The target is a putative transcriptional regulator from Neorhizobium.

Target sequence: MATLRINIATASDIIADFEASRNPGKPTYSFATWQDLHAALTPNRVAILAAMKNRGGMTMREVSRLVKRDFRPVHADLAGLLKIGLLDRHEAGVIFPYTDVHIDISDISKAA

Starting nanobody, numbered sequentially along the chain: EVQLVESGGGLVQAGGSLRLSCVASGISLAFGRNAWYRQPPGNERDWVATILGDKTVYADSVKGRFTVSRDNAKNTLYLQMNSLEPEDTATYYCWDNFKQIWGQGTLVTVSS

A model of the two together, with the target as the first chain:
Amino acid sequence: MATLRINIATASDIIADFEASRNPGKPTYSFATWQDLHAALTPNRVAILAAMKNRGGMTMREVSRLVKRDFRPVHADLAGLLKIGLLDRHEAGVIFPYTDVHIDISDISKAA
Amino acid sequence: EVQLVESGGGLVQAGGSLRLSCVASGISLAFGRNAWYRQPPGNERDWVATILGDKTVYADSVKGRFTVSRDNAKNTLYLQMNSLEPEDTATYYCWDNFKQIWGQGTLVTVSS
């Protein structure tokens, strides 16, 4: 089982990662700011990821039907998610290769 | 699937400059947390600089001399190294934090 971990990283977090890179822990997807996270993880995009959990690879049309939205806006959301690396290409189309998503924004002041 | 390839290393005299490149395939660097590390001969790998979004953070030993940047159209990370000193001699590595992938490295030798 794979968990996608998302946070907002500060300069202090980045410096601390030097030690983590020598002894890497679990991979974490970091945004520089809350604004970047908010722009990348819109409600529509989060709904896509939630729907794709535990489903394996699927075509973009299958995703559109799964979330019951028009294909063109879903295709745009999927392209954006592929570009930022939160979705992967798959032989069958696209895949969300995680079973859970954990978002840590415990210090919201980092977003400012 | 995901690959980072460094280039631009070589022999340079003290006070000189070099620009290192890291070309990515299989992921977009536009939104990632990416770093340069270096390994001096006979020593452990040391952190040099990190880029995340518009944030750049540098090790104290390179501040003011090195600049990390990214060209999203070429999917390439750069390290501009100015005012090089013999202690900058090392193999320089590109790193992607999310995929936890190292490049093969490029050797920089700074002669006095």

None of these binders was made or tested, and all structures and binding effects are computed predictions.

The first round makes K55L in the binder's CDR2, where Lys55 has no steady contact with the target. The edit is expected to enhance affinity and is carried forward. Leu55 rests against target Thr10 and Ala11, probably covering a small nonpolar patch that suits a charged side chain poorly.

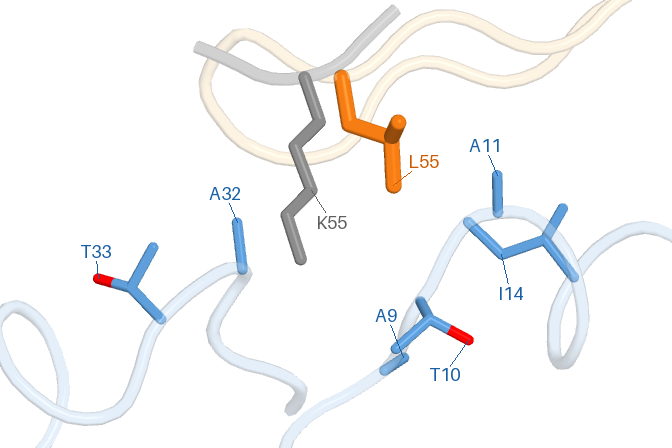
K55L, with the old side chain in gray, the new one in orange, and target residues including Thr10 and Ala11 in blue. The close-ups each come from a single predicted structure, whose polar contacts are dashed; the discussion ignores those that don't recur across predictions.

The second round pairs A30E with F31Y in CDR1. Binder Ala30 has no lasting partner, while binder Phe31 lies against target Tyr29, Phe31, Asp36 and Ile84. Together the edits are predicted to stabilize the complex, and both are kept. Tyr31 retains those contacts and adds target Ala40, while Glu30 remains free. Binder Ile27 and Lys99 also reach target Gly85. The tyrosine's extra reach may help, although neither edit is tried alone.

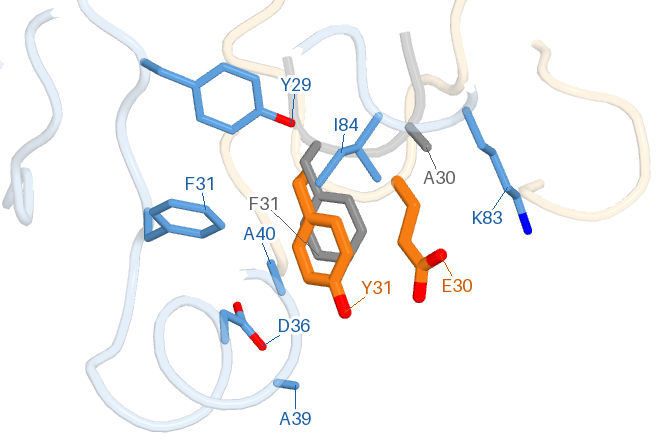
A30E and F31Y beside target Tyr29, Phe31, Asp36, Ala40 and Ile84.

Next, L55F replaces the leucine that covers target Thr10 and Ala11. By the model, this variant is less likely to bind than the best design so far. The ring touches target Ala11 and Ile14 but leaves Thr10, suggesting that leucine fits the patch better.

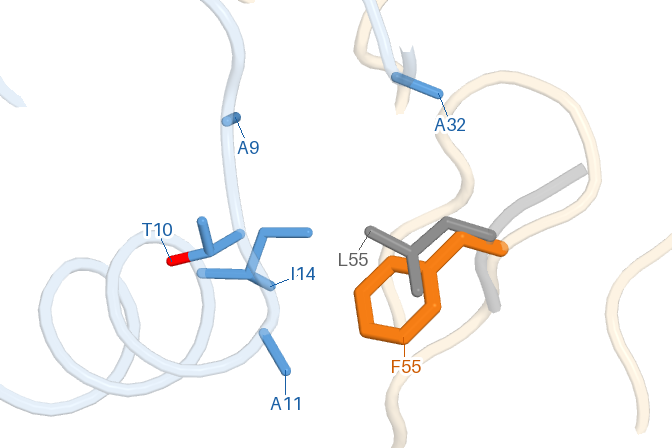
L55F near target Thr10, Ala11 and Ile14.

Round four tries E30N, changing a CDR1 glutamate with no steady target partner. Affinity is expected to fall, even though Asn30 gains a hydrogen bond to the backbone of target Lys83. Binder Ile27 loses target Gly85, but the contacts do not clearly explain the result.

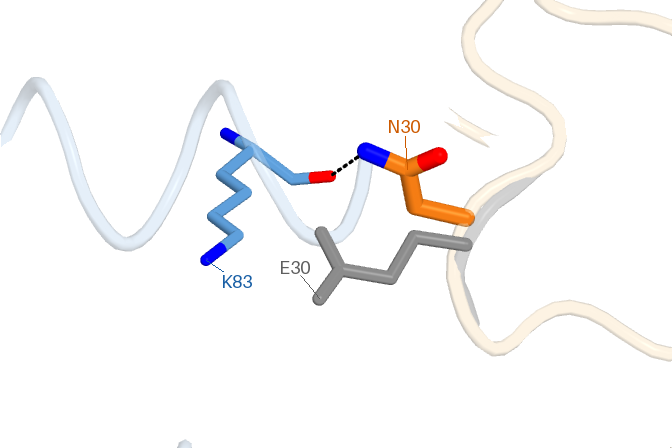
E30N near target Lys83, with the old binder laid onto the new pose.

In CDR3, F98T replaces a ring that sits against target Leu4 and Tyr29. The edit is predicted to destabilize the complex greatly. Thr98 keeps target Tyr29 and forms a backbone hydrogen bond to target Tyr98, but no longer reaches Leu4, and CDR1 loses contacts too. The small polar side chain probably leaves a hydrophobic space unfilled.

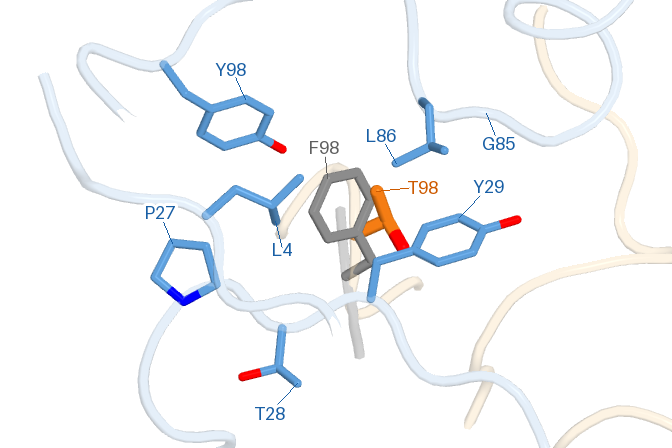
F98T among target Leu4, Tyr29 and Tyr98.

Y31R exchanges the binder tyrosine that contacts target Tyr29, Phe31, Asp36, Ala40 and Ile84. This is expected to reduce affinity. Arg31 forms a salt bridge with target Asp36, and binder Glu30 forms another with target Lys83, yet these ion pairs apparently cannot replace the broad packing of the ring.

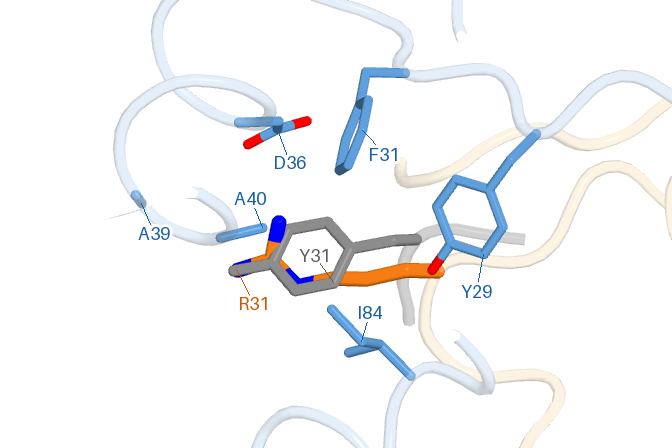
Y31R with target Tyr29, Phe31, Asp36 and Ile84.

Round seven introduces L52E in CDR2, where leucine lies along target Ser30, Phe31 and Ala32. The model makes this design far less likely to bind. Glu52 hydrogen-bonds to target Ser30 and touches Ala9 and Ile14, but gives up Phe31 and Ala32. Burying a carboxylate on this mostly nonpolar surface probably costs more than one hydrogen bond returns.

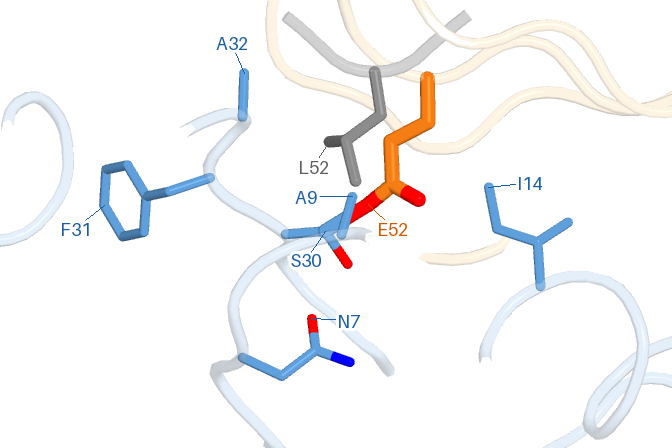
L52E beside target Ala9, Ile14, Ser30, Phe31 and Ala32.

T50N and L52I then alter that same leucine along with binder Thr50, which touches target Ile14. The pair is predicted to destabilize the complex. Asn50 still meets target Ile14, and Ile52 adds it to the leucine's partners, while binder Leu55 loses target Ala11. A shift in CDR2 packing could be responsible, though it cannot be assigned to either edit.

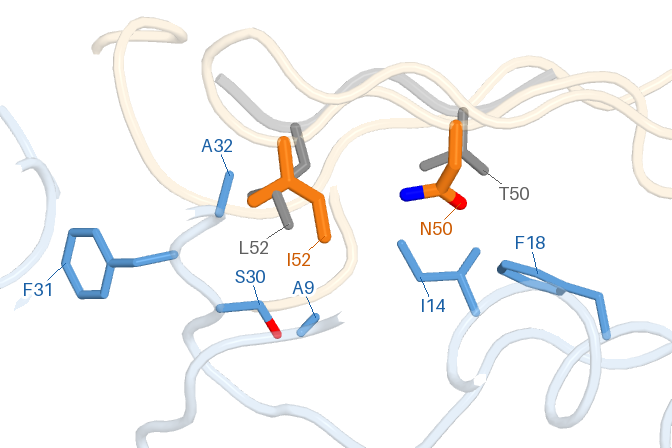
T50N and L52I near target Ile14, Ser30, Phe31 and Ala32.

Round nine combines K99S and Q100T in CDR3. Lys99 forms a salt bridge with target Asp88 and a hydrogen bond to the Gly85 backbone, while Gln100 bonds to the backbone of target Gly25 and leans on Pro27. A large reduction in affinity is expected. Ser99 has no steady partner and Thr100 only grazes target Gly25, so both seem too short to preserve these polar links.

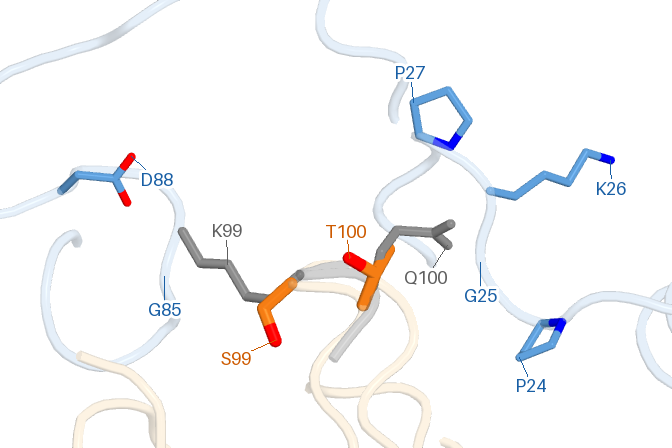
K99S and Q100T with target Gly25, Pro27, Gly85 and Asp88.

S28V and Y31L come together in CDR1. Ser28 touches target Lys83 and shares a backbone-to-backbone hydrogen bond with it, and Tyr31 occupies the site around target Phe31 and Ile84. The variant is less likely to bind, by the model. Val28 keeps the contact without the bond, and Leu31 only brushes its neighbors. Lost aromatic packing is a plausible cause, although the two edits are not separated.

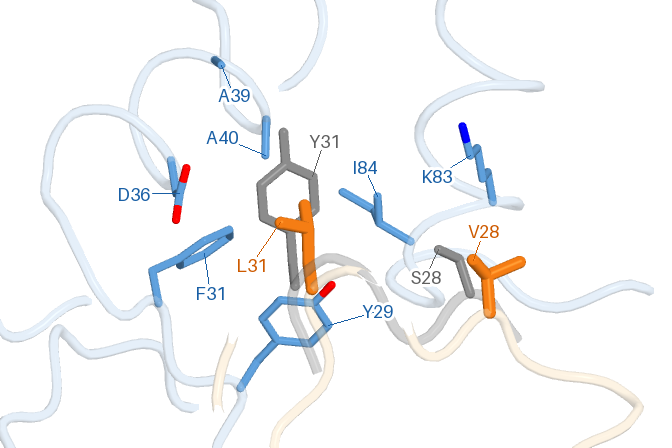
S28V and Y31L beside target Tyr29, Asp36, Lys83 and Ile84.

In round eleven, S28T and L52M change the serine at target Lys83 and the leucine along target Ser30 to Ala32. They are expected to reduce affinity. Both new residues keep the old contacts, with Thr28 adding target Ile84 and Met52 adding target Ala9, while binder Ile27 leaves target Gly85. These contacts offer no clear explanation.

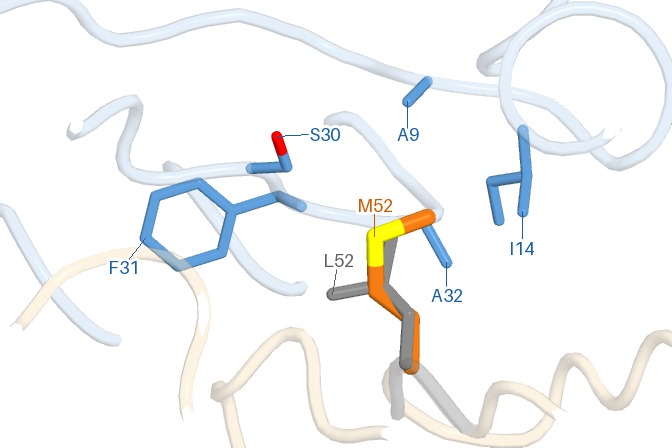
L52M near target Ala9, Ser30, Phe31 and Ala32.

S28Y and F98Y place tyrosines where the binder meets target Lys83 and target Leu4 and Tyr29, respectively. The prediction is a less stable complex. Tyr28 lacks the backbone bond, whereas binder Tyr98 keeps its ring contacts and hydrogen-bonds to the target's own Tyr98. Binder Tyr31 loses target Phe31 and Asp36, a disturbance that may outweigh the new bond.

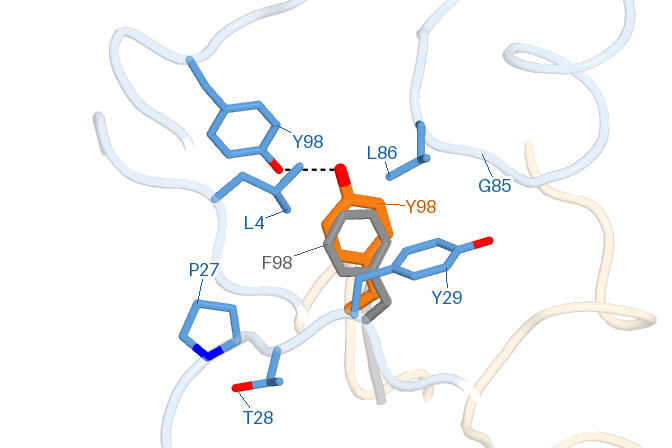
F98Y among target Leu4, Tyr29 and Tyr98.

Round thirteen makes Y31Q and F98D, replacing both the ring near target Phe31 and Ile84 and the ring on target Leu4 and Tyr29. Predicted affinity drops sharply. Gln31 retains only target Ile84, and Asp98 keeps Tyr29 and makes backbone hydrogen bonds to target Thr28 and Tyr98 but loses Leu4. As with the single edits at these positions, polar groups appear to be poor substitutes for rings.

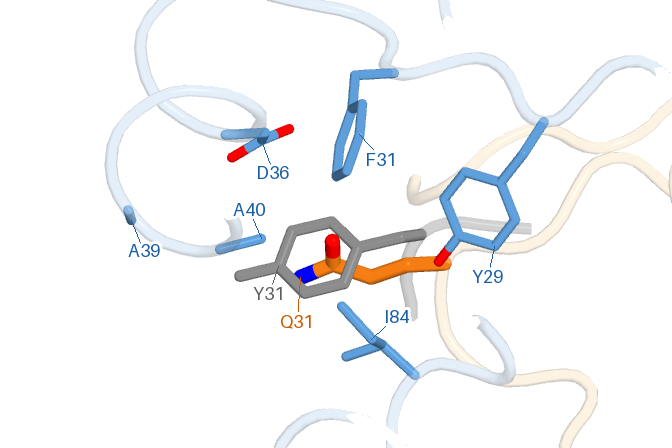
Y31Q with target Tyr29, Phe31, Asp36 and Ile84.

N97S shortens a CDR3 asparagine that hydrogen-bonds to the backbone of target Thr28. The model finds binding about as likely as before, and the edit is not retained. Ser97 hardly reaches target Thr28, so the bond is either dispensable or offset by new contacts of binder Tyr37 and Leu52 with target Phe18 and Ile14.

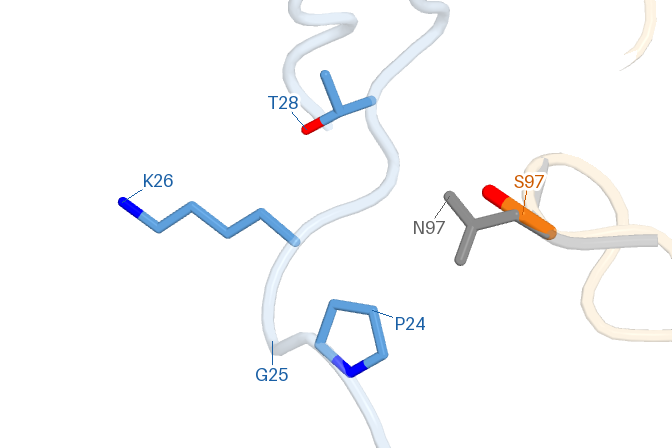
N97S near target Pro24 and Thr28.

L52F and N97Q enlarge the leucine along target Ser30 to Ala32 and the asparagine bonded to target Thr28. Strong destabilization of the complex is predicted. Phe52 adds target Ile14, Gln97 makes only glancing contacts, and binder Ile27 and Ser28 lose target Gly85 and Lys83. The added bulk at either position may change how the binder sits.

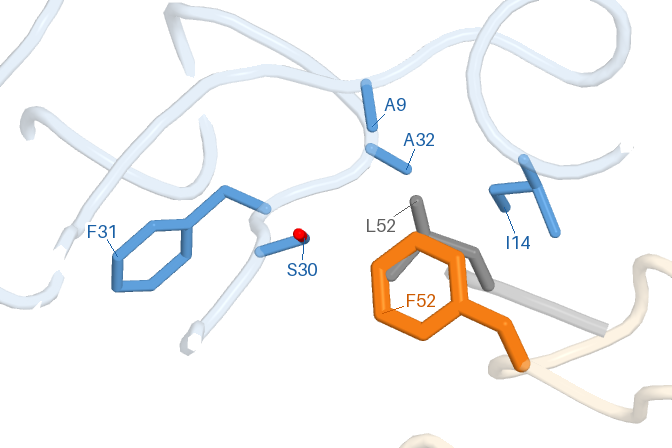
L52F beside target Ile14, Ser30, Phe31 and Ala32.

Round sixteen reverses a CDR1 charge with R33E, where Arg33 forms a salt bridge with target Asp17. The edit is expected to enhance affinity greatly, and it joins the best design so far. Binder Glu33, Ala35 and Tyr37 all settle against target Phe18, and binder Trp47 reaches target Glu19, while contacts with target Pro24, Gly25 and Pro27 are lost. Removing the long arginine may let this face close around Phe18, which would matter more than the salt bridge.

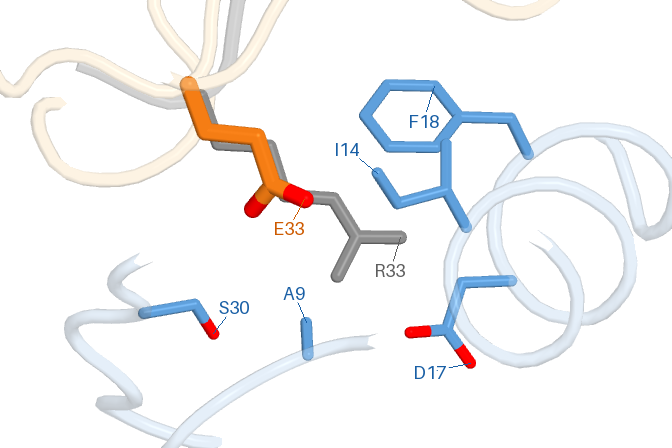
R33E with target Ile14, Asp17 and Phe18.

On this new background, V57F changes a CDR2 valine touching target Ala11, Ile14 and Ile15. Predicted stability is essentially unchanged, and valine stays. Phe57 has the same partners, while binder Thr50, Leu52 and Leu55 each lose a contact, so the ring may simply displace its neighbors.

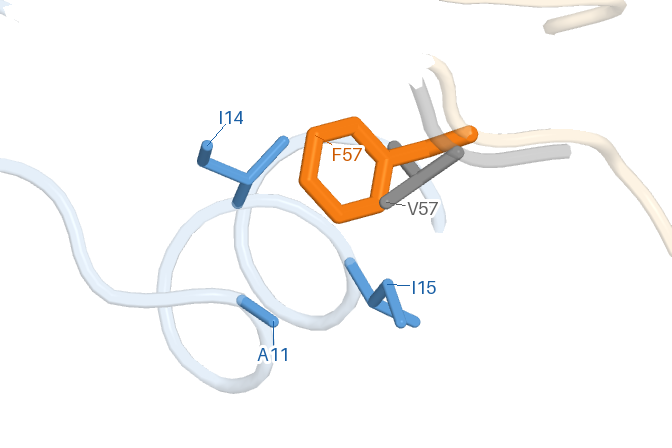
V57F against target Ala11, Ile14 and Ile15.

S28R replaces the binder serine whose backbone pairs with that of target Lys83. No appreciable change in affinity is expected, and serine is retained. Arg28 only skims target Lys83 and binder Ile27 loses its contacts, while binder Tyr31 trades target Phe31 for Lys83 and a backbone hydrogen bond to Tyr29. This edge of the interface seems able to rearrange, so similar losses at positions 27 and 28 may not explain earlier outcomes.

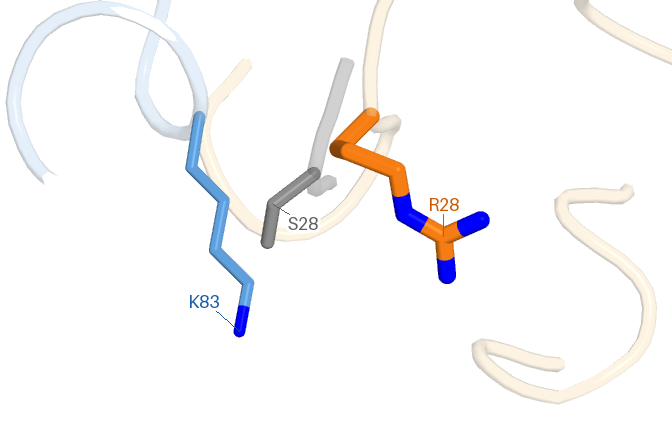
S28R near target Lys83.

The best design overall comes from round sixteen and carries A30E, F31Y, R33E and K55L. By the model, it is far more likely to bind than the starting nanobody, and its interface is predicted with confidence.

Final sequence: EVQLVESGGGLVQAGGSLRLSCVASGISLEYGENAWYRQPPGNERDWVATILGDLTVYADSVKGRFTVSRDNAKNTLYLQMNSLEPEDTATYYCWDNFKQIWGQGTLVTVSS

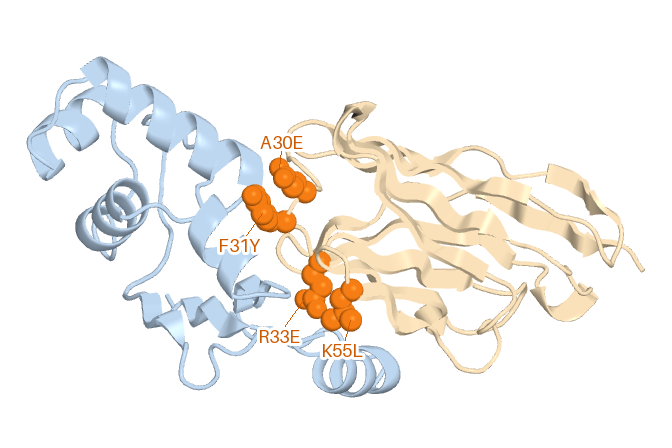
The final complex, with the target in pale blue, the binder in pale orange, and side chains that differ from the start as orange spheres.

Against this target, the predictions favor close nonpolar packing anchored by two binder rings: tyrosine at 31, against target Phe31, Ala40 and Ile84, and phenylalanine at 98, against target Leu4 and Tyr29. In CDR2 they favor leucines at 52 and 55, with valine sufficient at 57, covering the target surface around Ala11, Ile14 and Ala32. At binder position 33, glutamate is strongly preferred to arginine, apparently because it allows packing around target Phe18. Binder Lys99 is worth preserving for its salt bridge to target Asp88, although it is changed only alongside Gln100. Positions 28 and 97 tolerate some variation.

The predictions argue against polar replacements for the two rings, a negative charge at 52, and phenylalanine at 55 or, less certainly, at 52. They give no support to trading established packing for an extra hydrogen bond or salt bridge.